Side-chain substitutions in a minibinder against a DUF2531 family protein

The target was a DUF2531 family protein from Stenotrophomonas koreensis.

Target sequence: MGMIGSWLLLAAVAAADTQWQPPPAELRGVWFQQDPEQLQCQRLLQARDPWEHEGSVLIGALWIDDRVLHNWADYGEGDIHQVVRSVQVSPTQWQLEVSVGIDTLPDLEQDSSFPLWLSLADGVLVWHEQTGQRYTRAWQRCSDLPPRPDGN

Starting binder sequence: SKGEILAFYYLSNLEYFKENASDEKLKEIFKELIEKLKELKEKGLEKEKFKKLSEKIFEALKEAVKKDKNPAIKDSKEDVEALQFVKDKLVAN

A model of the two together, with the target as the first chain:
């Protein structure tokens, strides 16, 4: 089957031309860790302009869009992950390989990648890393992504 | 399934605790829990056995976080709390 060989060759060429993959569409949105009073989420939902004060209402959020998974800190800084490879292993589970930049986008040549497991069930996103020190966190969805600022 | 999601994260955390626990008694407990969990997964995660095993898993993880000397274990408190939240959310009545 020449199509299997052609597929493998096309995939290798595509990987060479395409550095980053989009995060899974099902996971996109703004997430916060469990807070009994949901104060962080309520502040975001009540904000007239979530981009005022350098996006201070987003501090502590996990922002997932079509480019990054961003653990949001002051001034839009924090850990910014980009996806090297994404495999959906079930309807609710993904195995990603990500690179992370601290306060900036990661660099493919300088920043190594690591496995990231994501599971989604009952509005809960489980974020799990197994590289070096293990890291497991649970997130709840707050909102869709706010509209981007008007050119500024 | 919800049980399979929990079992995956249980297994990953139990392996980490077994590898890093400084107390040999705790290492043996984690080894036993891993073996029981793998066996239960193979047999379809029977609900009552999984519930009882989950309780033993959290008892062991929480004891290790409280008592073990290795920072890798002591620094895992938030991981155990996240896992507890997931369990409570996914298996709530």
């Amino acid at each position: 089957m020449g199509m299997i060989g052609s597929w493998l060759l096309l995939a290798a060429v595509a990987a060479a031309d395409t550095q980053w993959q989009p995060p899974p569409a099902e996971l996109r949105g703004v997430w916060f860790q469990q807070d009994p009073e949901q104060l962080q989420c309520q502040r975001l939902l009540q904000a007239r302009d979530p981009w005022e004060h350098e996006g201070s209402v987003l501090i502590g959020a996990l922002w997932i869009d079509d480019r990054v998974l961003h653990n949001w800190a002051d001034y839009g800084e924090g850990d910014i992950h980009q996806v090297v490879r994404s495999v959906q292993v079930s309807p609710t589970q993904w195995q990603l390989e990500v690179s992370v930049g601290i306060d900036t986008l990661p660099d493919l040549e300088q920043d190594s990648s690591f496995p990231l497991w994501l599971s989604l069930a009952d509005g809960v996103l489980v974020w799990h890393e197994q590289t070096g020190q293990r890291y497991t966190r649970a997130w709840q969805r707050c909102s869709d992504l706010p509209p981007r600022p008007d050119g500024n | 399934s919800k049980g399979e999601i929990l079992a995956f994260y249980y297994l990953s955390n139990l392996e980490y605790f077994k590898e890093n626990a400084s107390d040999e008694k705790l290492k043996e407990i984690f080894k036993e829990l891993i073996e029981k969990l793998k066996e239960l997964k193979e047999k379809g995660l029977e609900k009552e056995k999984f519930k009882k095993l989950s309780e033993k898993i959290f008892e062991a993880l929480k004891e290790a976080v409280k008592k073990d000397k290795n920072p890798a274990i002591k620094d895992s408190k938030e991981d155990v709390e996240a896992l507890q939240f997931v369990k409570d959310k996914l298996v709530a009545n």

All structures and binding changes described here were computed, and none was measured.

The first variant changed the binder's Y to M at position 9 and Y to R at position 16, and it scored far below the starting design. In helix 1, Y9 had hydrogen-bonded to target S119 and rested against S119, V126 and H128, while Y16 lay against target R134. The variant could not be placed reliably on the target. Methionine lacks the hydroxyl, and arginine may repel R134, but the effects could not be separated. The starting design remained the template for further substitutions.

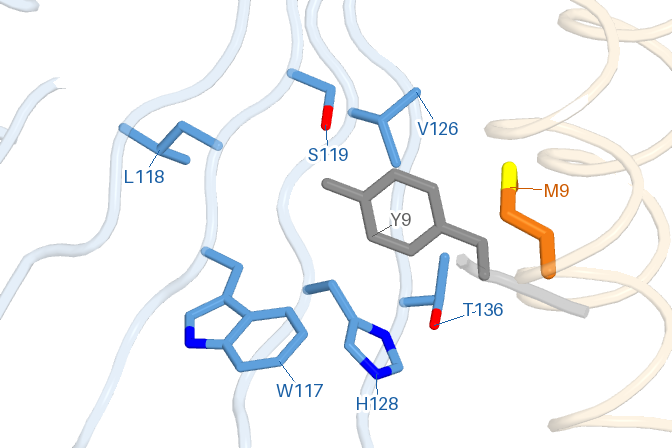
Y to M at position 9 near target S119, V126 and H128, with the old side chain gray, the new one orange and target residues blue. Only one of the repeated predictions is pictured each time, with dashes for its possible hydrogen bonds; the description keeps to bonds found in a majority of the models.

Substituting K to L at position 2 and F to Y at position 85 was expected to hurt binding. In helix 1, K2 had formed a salt bridge with target D122, whereas leucine only grazed A121. In helix 4, F85 had nestled among target Q34, V124, A138 and Q140. Tyrosine kept the Q34 contact and hydrogen-bonded to Q140 but lost the other packing, and binder S76 lost its hydrogen bond to target R134. Either substitution could have been responsible, and neither was kept.

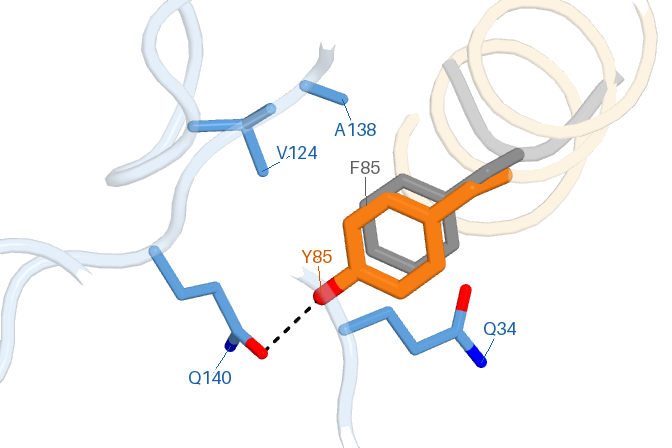
F to Y at position 85, with target Q34, V124, A138 and Q140.

With F to E at position 17 and D to Y at position 79, computed binding went down sharply. F17 had only brushed target R134, but D79, in helix 4, had formed salt bridges with R134 and R137 and a hydrogen bond to the backbone of T136. No dependable binding arrangement emerged. A bulky ring may have fitted poorly in this polar site, although position 17 could also have contributed.

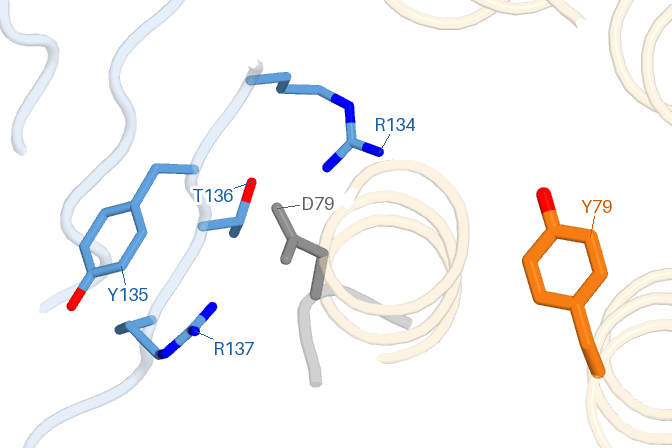
D to Y at position 79, overlaid on the earlier design's pose beside target R134, Y135, T136 and R137.

The substitution F to G at position 8 was predicted to be harmful. The phenylalanine had lain against target W117, and glycine made no lasting contact. Removing the side chain probably left the tryptophan uncovered, and glycine may also have loosened helix 1.

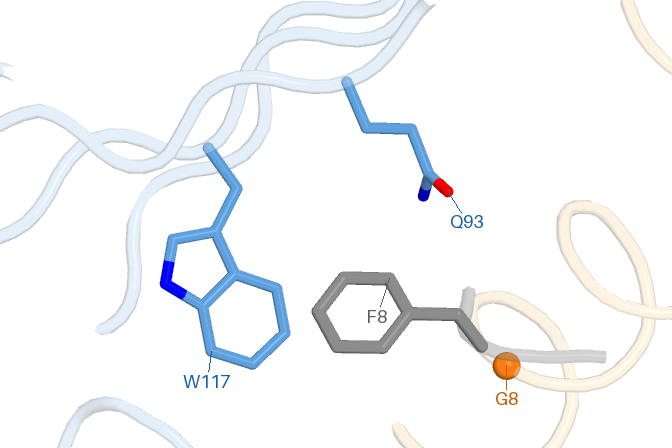
F to G at position 8, with target Q93 and W117.

A variant with F to T at position 85 scored below the template. Its position on the target was uncertain, so no new contacts could be assigned. The short, branched threonine was probably unable to span the patch that the ring had covered between target Q34, V124, A138 and Q140.

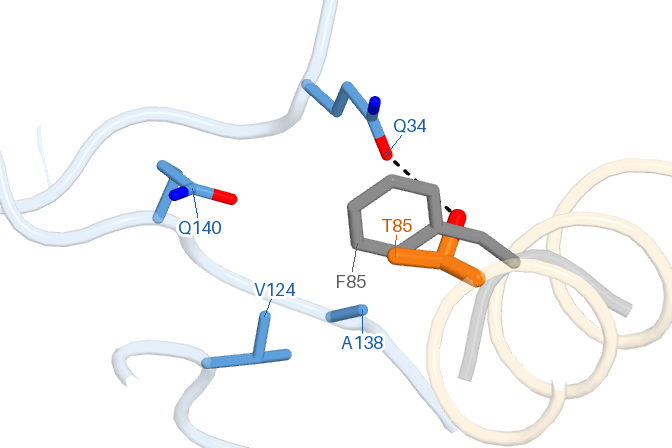
F to T at position 85, with target Q34, V124, A138 and Q140.

Changing I to K at position 29 was predicted to be harmless, with about the same result as the template. Neither residue at this helix 2 position made persistent contact with the target. Around target R134, binder S12 gained hydrogen bonds while N13, S76 and D79 lost contacts, with no evident net benefit. The substitution was not adopted.

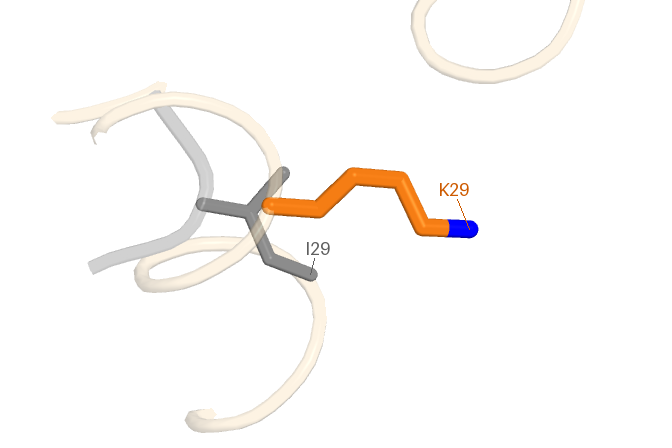
I to K at position 29, with no target residue close enough to be drawn.

The variant with D to N at position 79 was predicted to bind more tightly. Asparagine gave up the salt bridges to target R134 and R137, but it hydrogen-bonded to the backbone of both R134 and T136 and to R137, and it packed against Y135 and T136. Nearby, binder S12 gained hydrogen bonds to R134, N13 switched from R134 to T136, and S76 lost its bond to R134. An amide can both donate and accept hydrogen bonds, which may suit an exposed stretch of backbone better than a charged carboxylate does. This variant became the template.

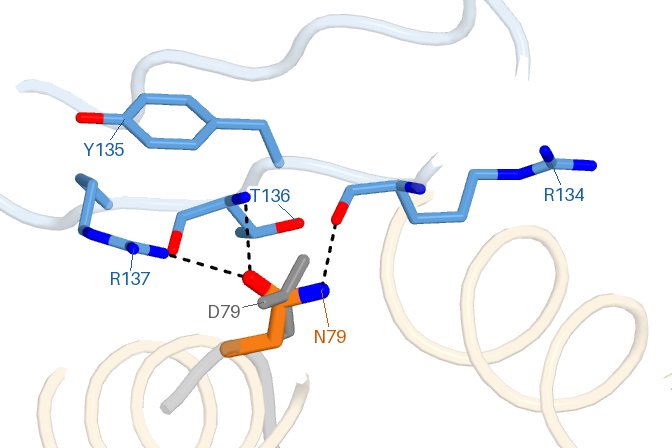
D to N at position 79, with target R134, Y135, T136 and R137.

Replacing S with W at position 12 put the variant far below the new template. The serine had hydrogen-bonded to target H128 and R134, and with tryptophan there was no convincing model of the complex. The large indole probably could neither fit this space nor reproduce the bonds of the hydroxyl.

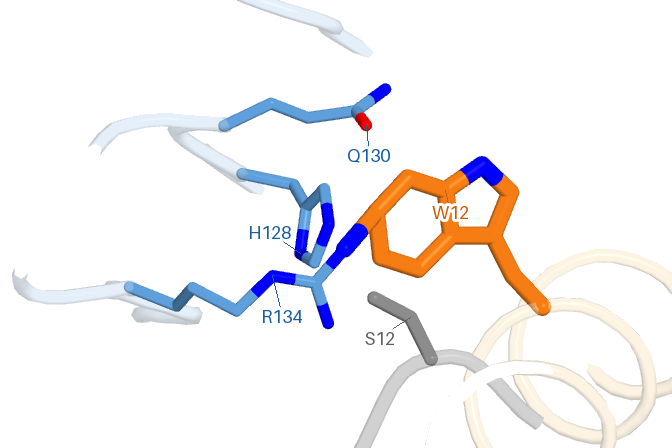
S to W at position 12, with target H128, Q130 and R134.

Computed binding went up with F to K at position 8. Lysine still lay against target W117 and added a hydrogen bond to target Q93. Binder Y9 also gained contact with W117, Y16 reached target G132, and binder N93 hydrogen-bonded to target D122, although S12 lost its backbone bond to R134. Taken with the glycine result, this suggested that position 8 needed a side chain long enough to cover W117, but not necessarily a ring. K8 joined N79 in the template.

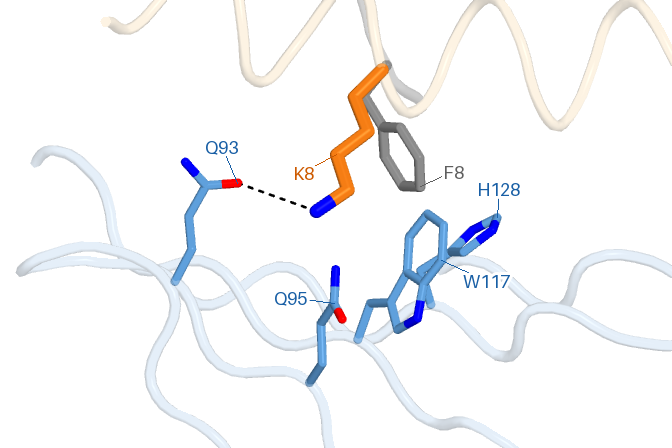
F to K at position 8, with target Q93, Q95, W117 and H128.

The substitution N to G at position 13 was expected to hurt binding severely. N13 had hydrogen-bonded to target T136, and the glycine variant had no well-defined placement. Loss of that bond, a more flexible helix 1, or both could account for the result.

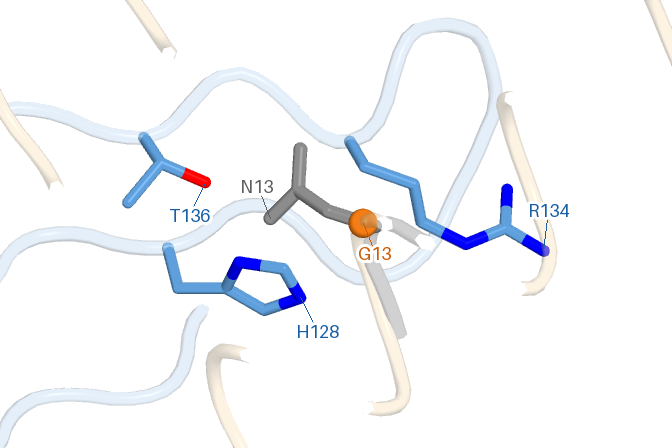
N to G at position 13, overlaid on the earlier design's pose beside target H128, R134 and T136.

With L to D at position 26, computed binding was essentially unchanged. Like position 29, this site lay in helix 2, and neither side chain engaged the target consistently. The template kept its leucine.

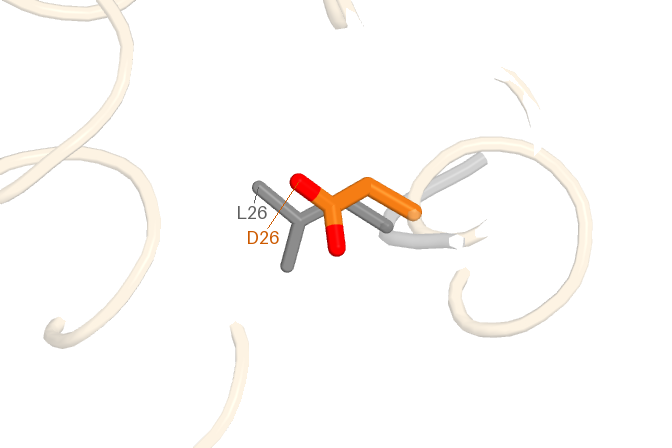
L to D at position 26, with no target residue close enough to be drawn.

A variant combining S to P at position 76 with F to Y at position 85 was predicted to bind much more weakly. In the template, S76 hydrogen-bonded to target Q133 and F85 still covered the patch around V124. The variant's contacts could not be established. Proline removes the hydroxyl and may have distorted helix 4. Tyrosine at position 85 had again accompanied a decline, but it was never tested alone.

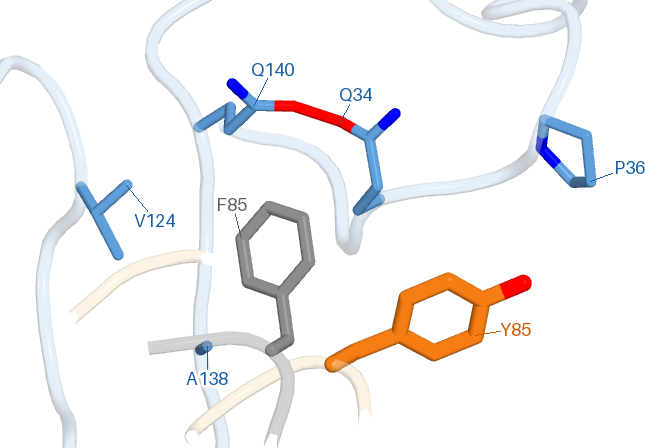
F to Y at position 85, overlaid on the earlier design's pose beside target Q34, P36, V124, A138 and Q140.

Together, E to Q at position 78 and L to F at position 90, both in helix 4, were expected to help. Glutamine stayed against target R137 and replaced the salt bridge with a hydrogen bond. L90 had only skimmed target A121 and D122, whereas phenylalanine settled onto A121. Binder A82 lost its contact with target T136. Fuller packing or the neutral amide may have supplied the gain, and both substitutions were carried into the template.

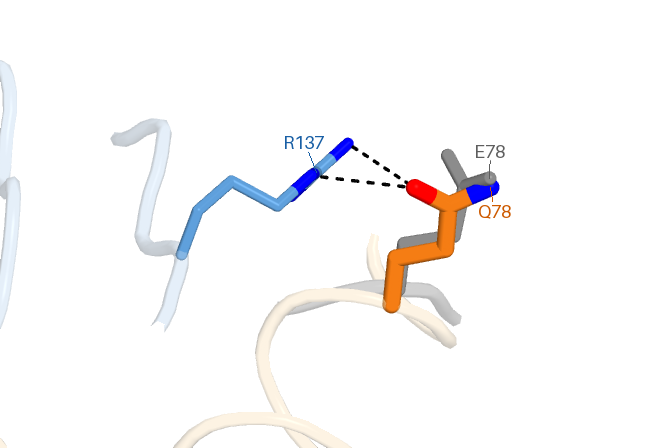
E to Q at position 78, with target R137.

Changing N to Y at position 79 while returning F to L at position 90 sent computed binding steeply down. The substitutions removed the amide that bonded to the target backbone at R134 and T136, along with the ring on A121, and no trustworthy complex was obtained. Because leucine had been tolerated in earlier templates, tyrosine was the likelier cause, although it was not isolated.

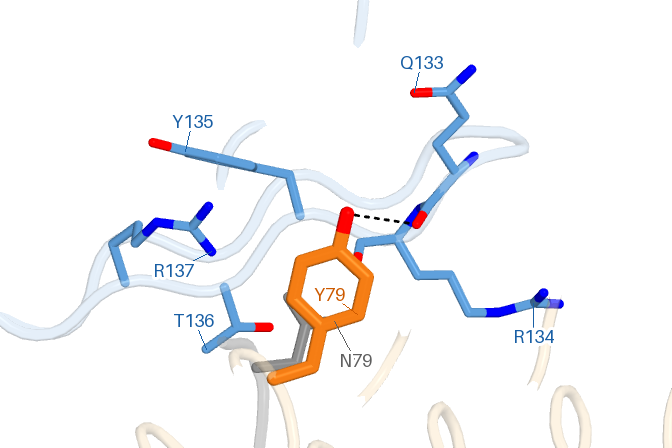
N to Y at position 79, with target Q133, R134, Y135, T136 and R137.

The variant with Y to H at position 16 and Q to M at position 78 scored far below the template. Y16 had lain along the target loop of G132, Q133 and R134, and Q78 had hydrogen-bonded to R137. How the variant sat on the target was unresolved. Histidine offers a smaller ring and methionine lacks the amide, so either could have mattered. Neither was retained.

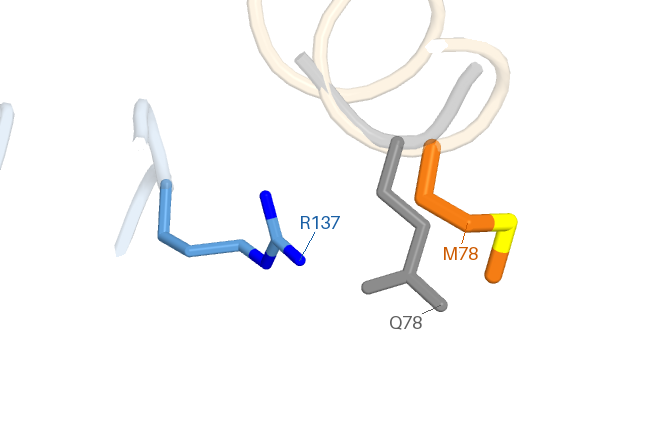
Q to M at position 78, overlaid on the earlier design's pose beside target R137.

The best design overall carried F to K at position 8, E to Q at position 78, D to N at position 79 and L to F at position 90. It scored far above the starting design, and its interface was modelled with confidence.

Final binder sequence: SKGEILAKYYLSNLEYFKENASDEKLKEIFKELIEKLKELKEKGLEKEKFKKLSEKIFEALKEAVKKDKNPAIKDSKQNVEALQFVKDKFVAN

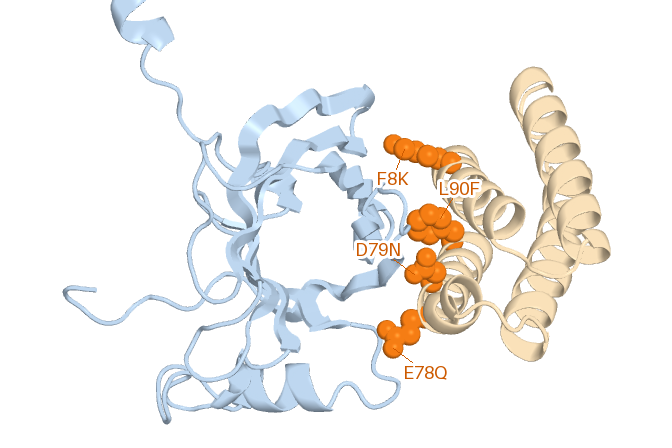
The final complex, with the target pale blue, the binder pale orange and side chains that differ from the start shown as orange spheres.

The predictions favored a binder that engaged this target through helices 1 and 4. In helix 1, they favored a long side chain at position 8 over target W117, with lysine preferred to phenylalanine, a small polar residue at position 12 beside H128 and R134, and asparagine at position 13 for T136. K2 at target D122 and the tyrosines at positions 9 and 16 also appeared worth keeping, although they were changed only in pairs. In helix 4, the predictions favored asparagine at position 79 against the target backbone and phenylalanine at position 85 over V124 and A138, along with the combination of Q78 at R137 and F90 at A121. Acidic partners for the target's arginines were not required at positions 78 and 79. The predictions argued against glycine at positions 8 and 13, tryptophan at 12 and threonine at 85 and, less directly, against proline at 76 and tyrosine at 79 or 85.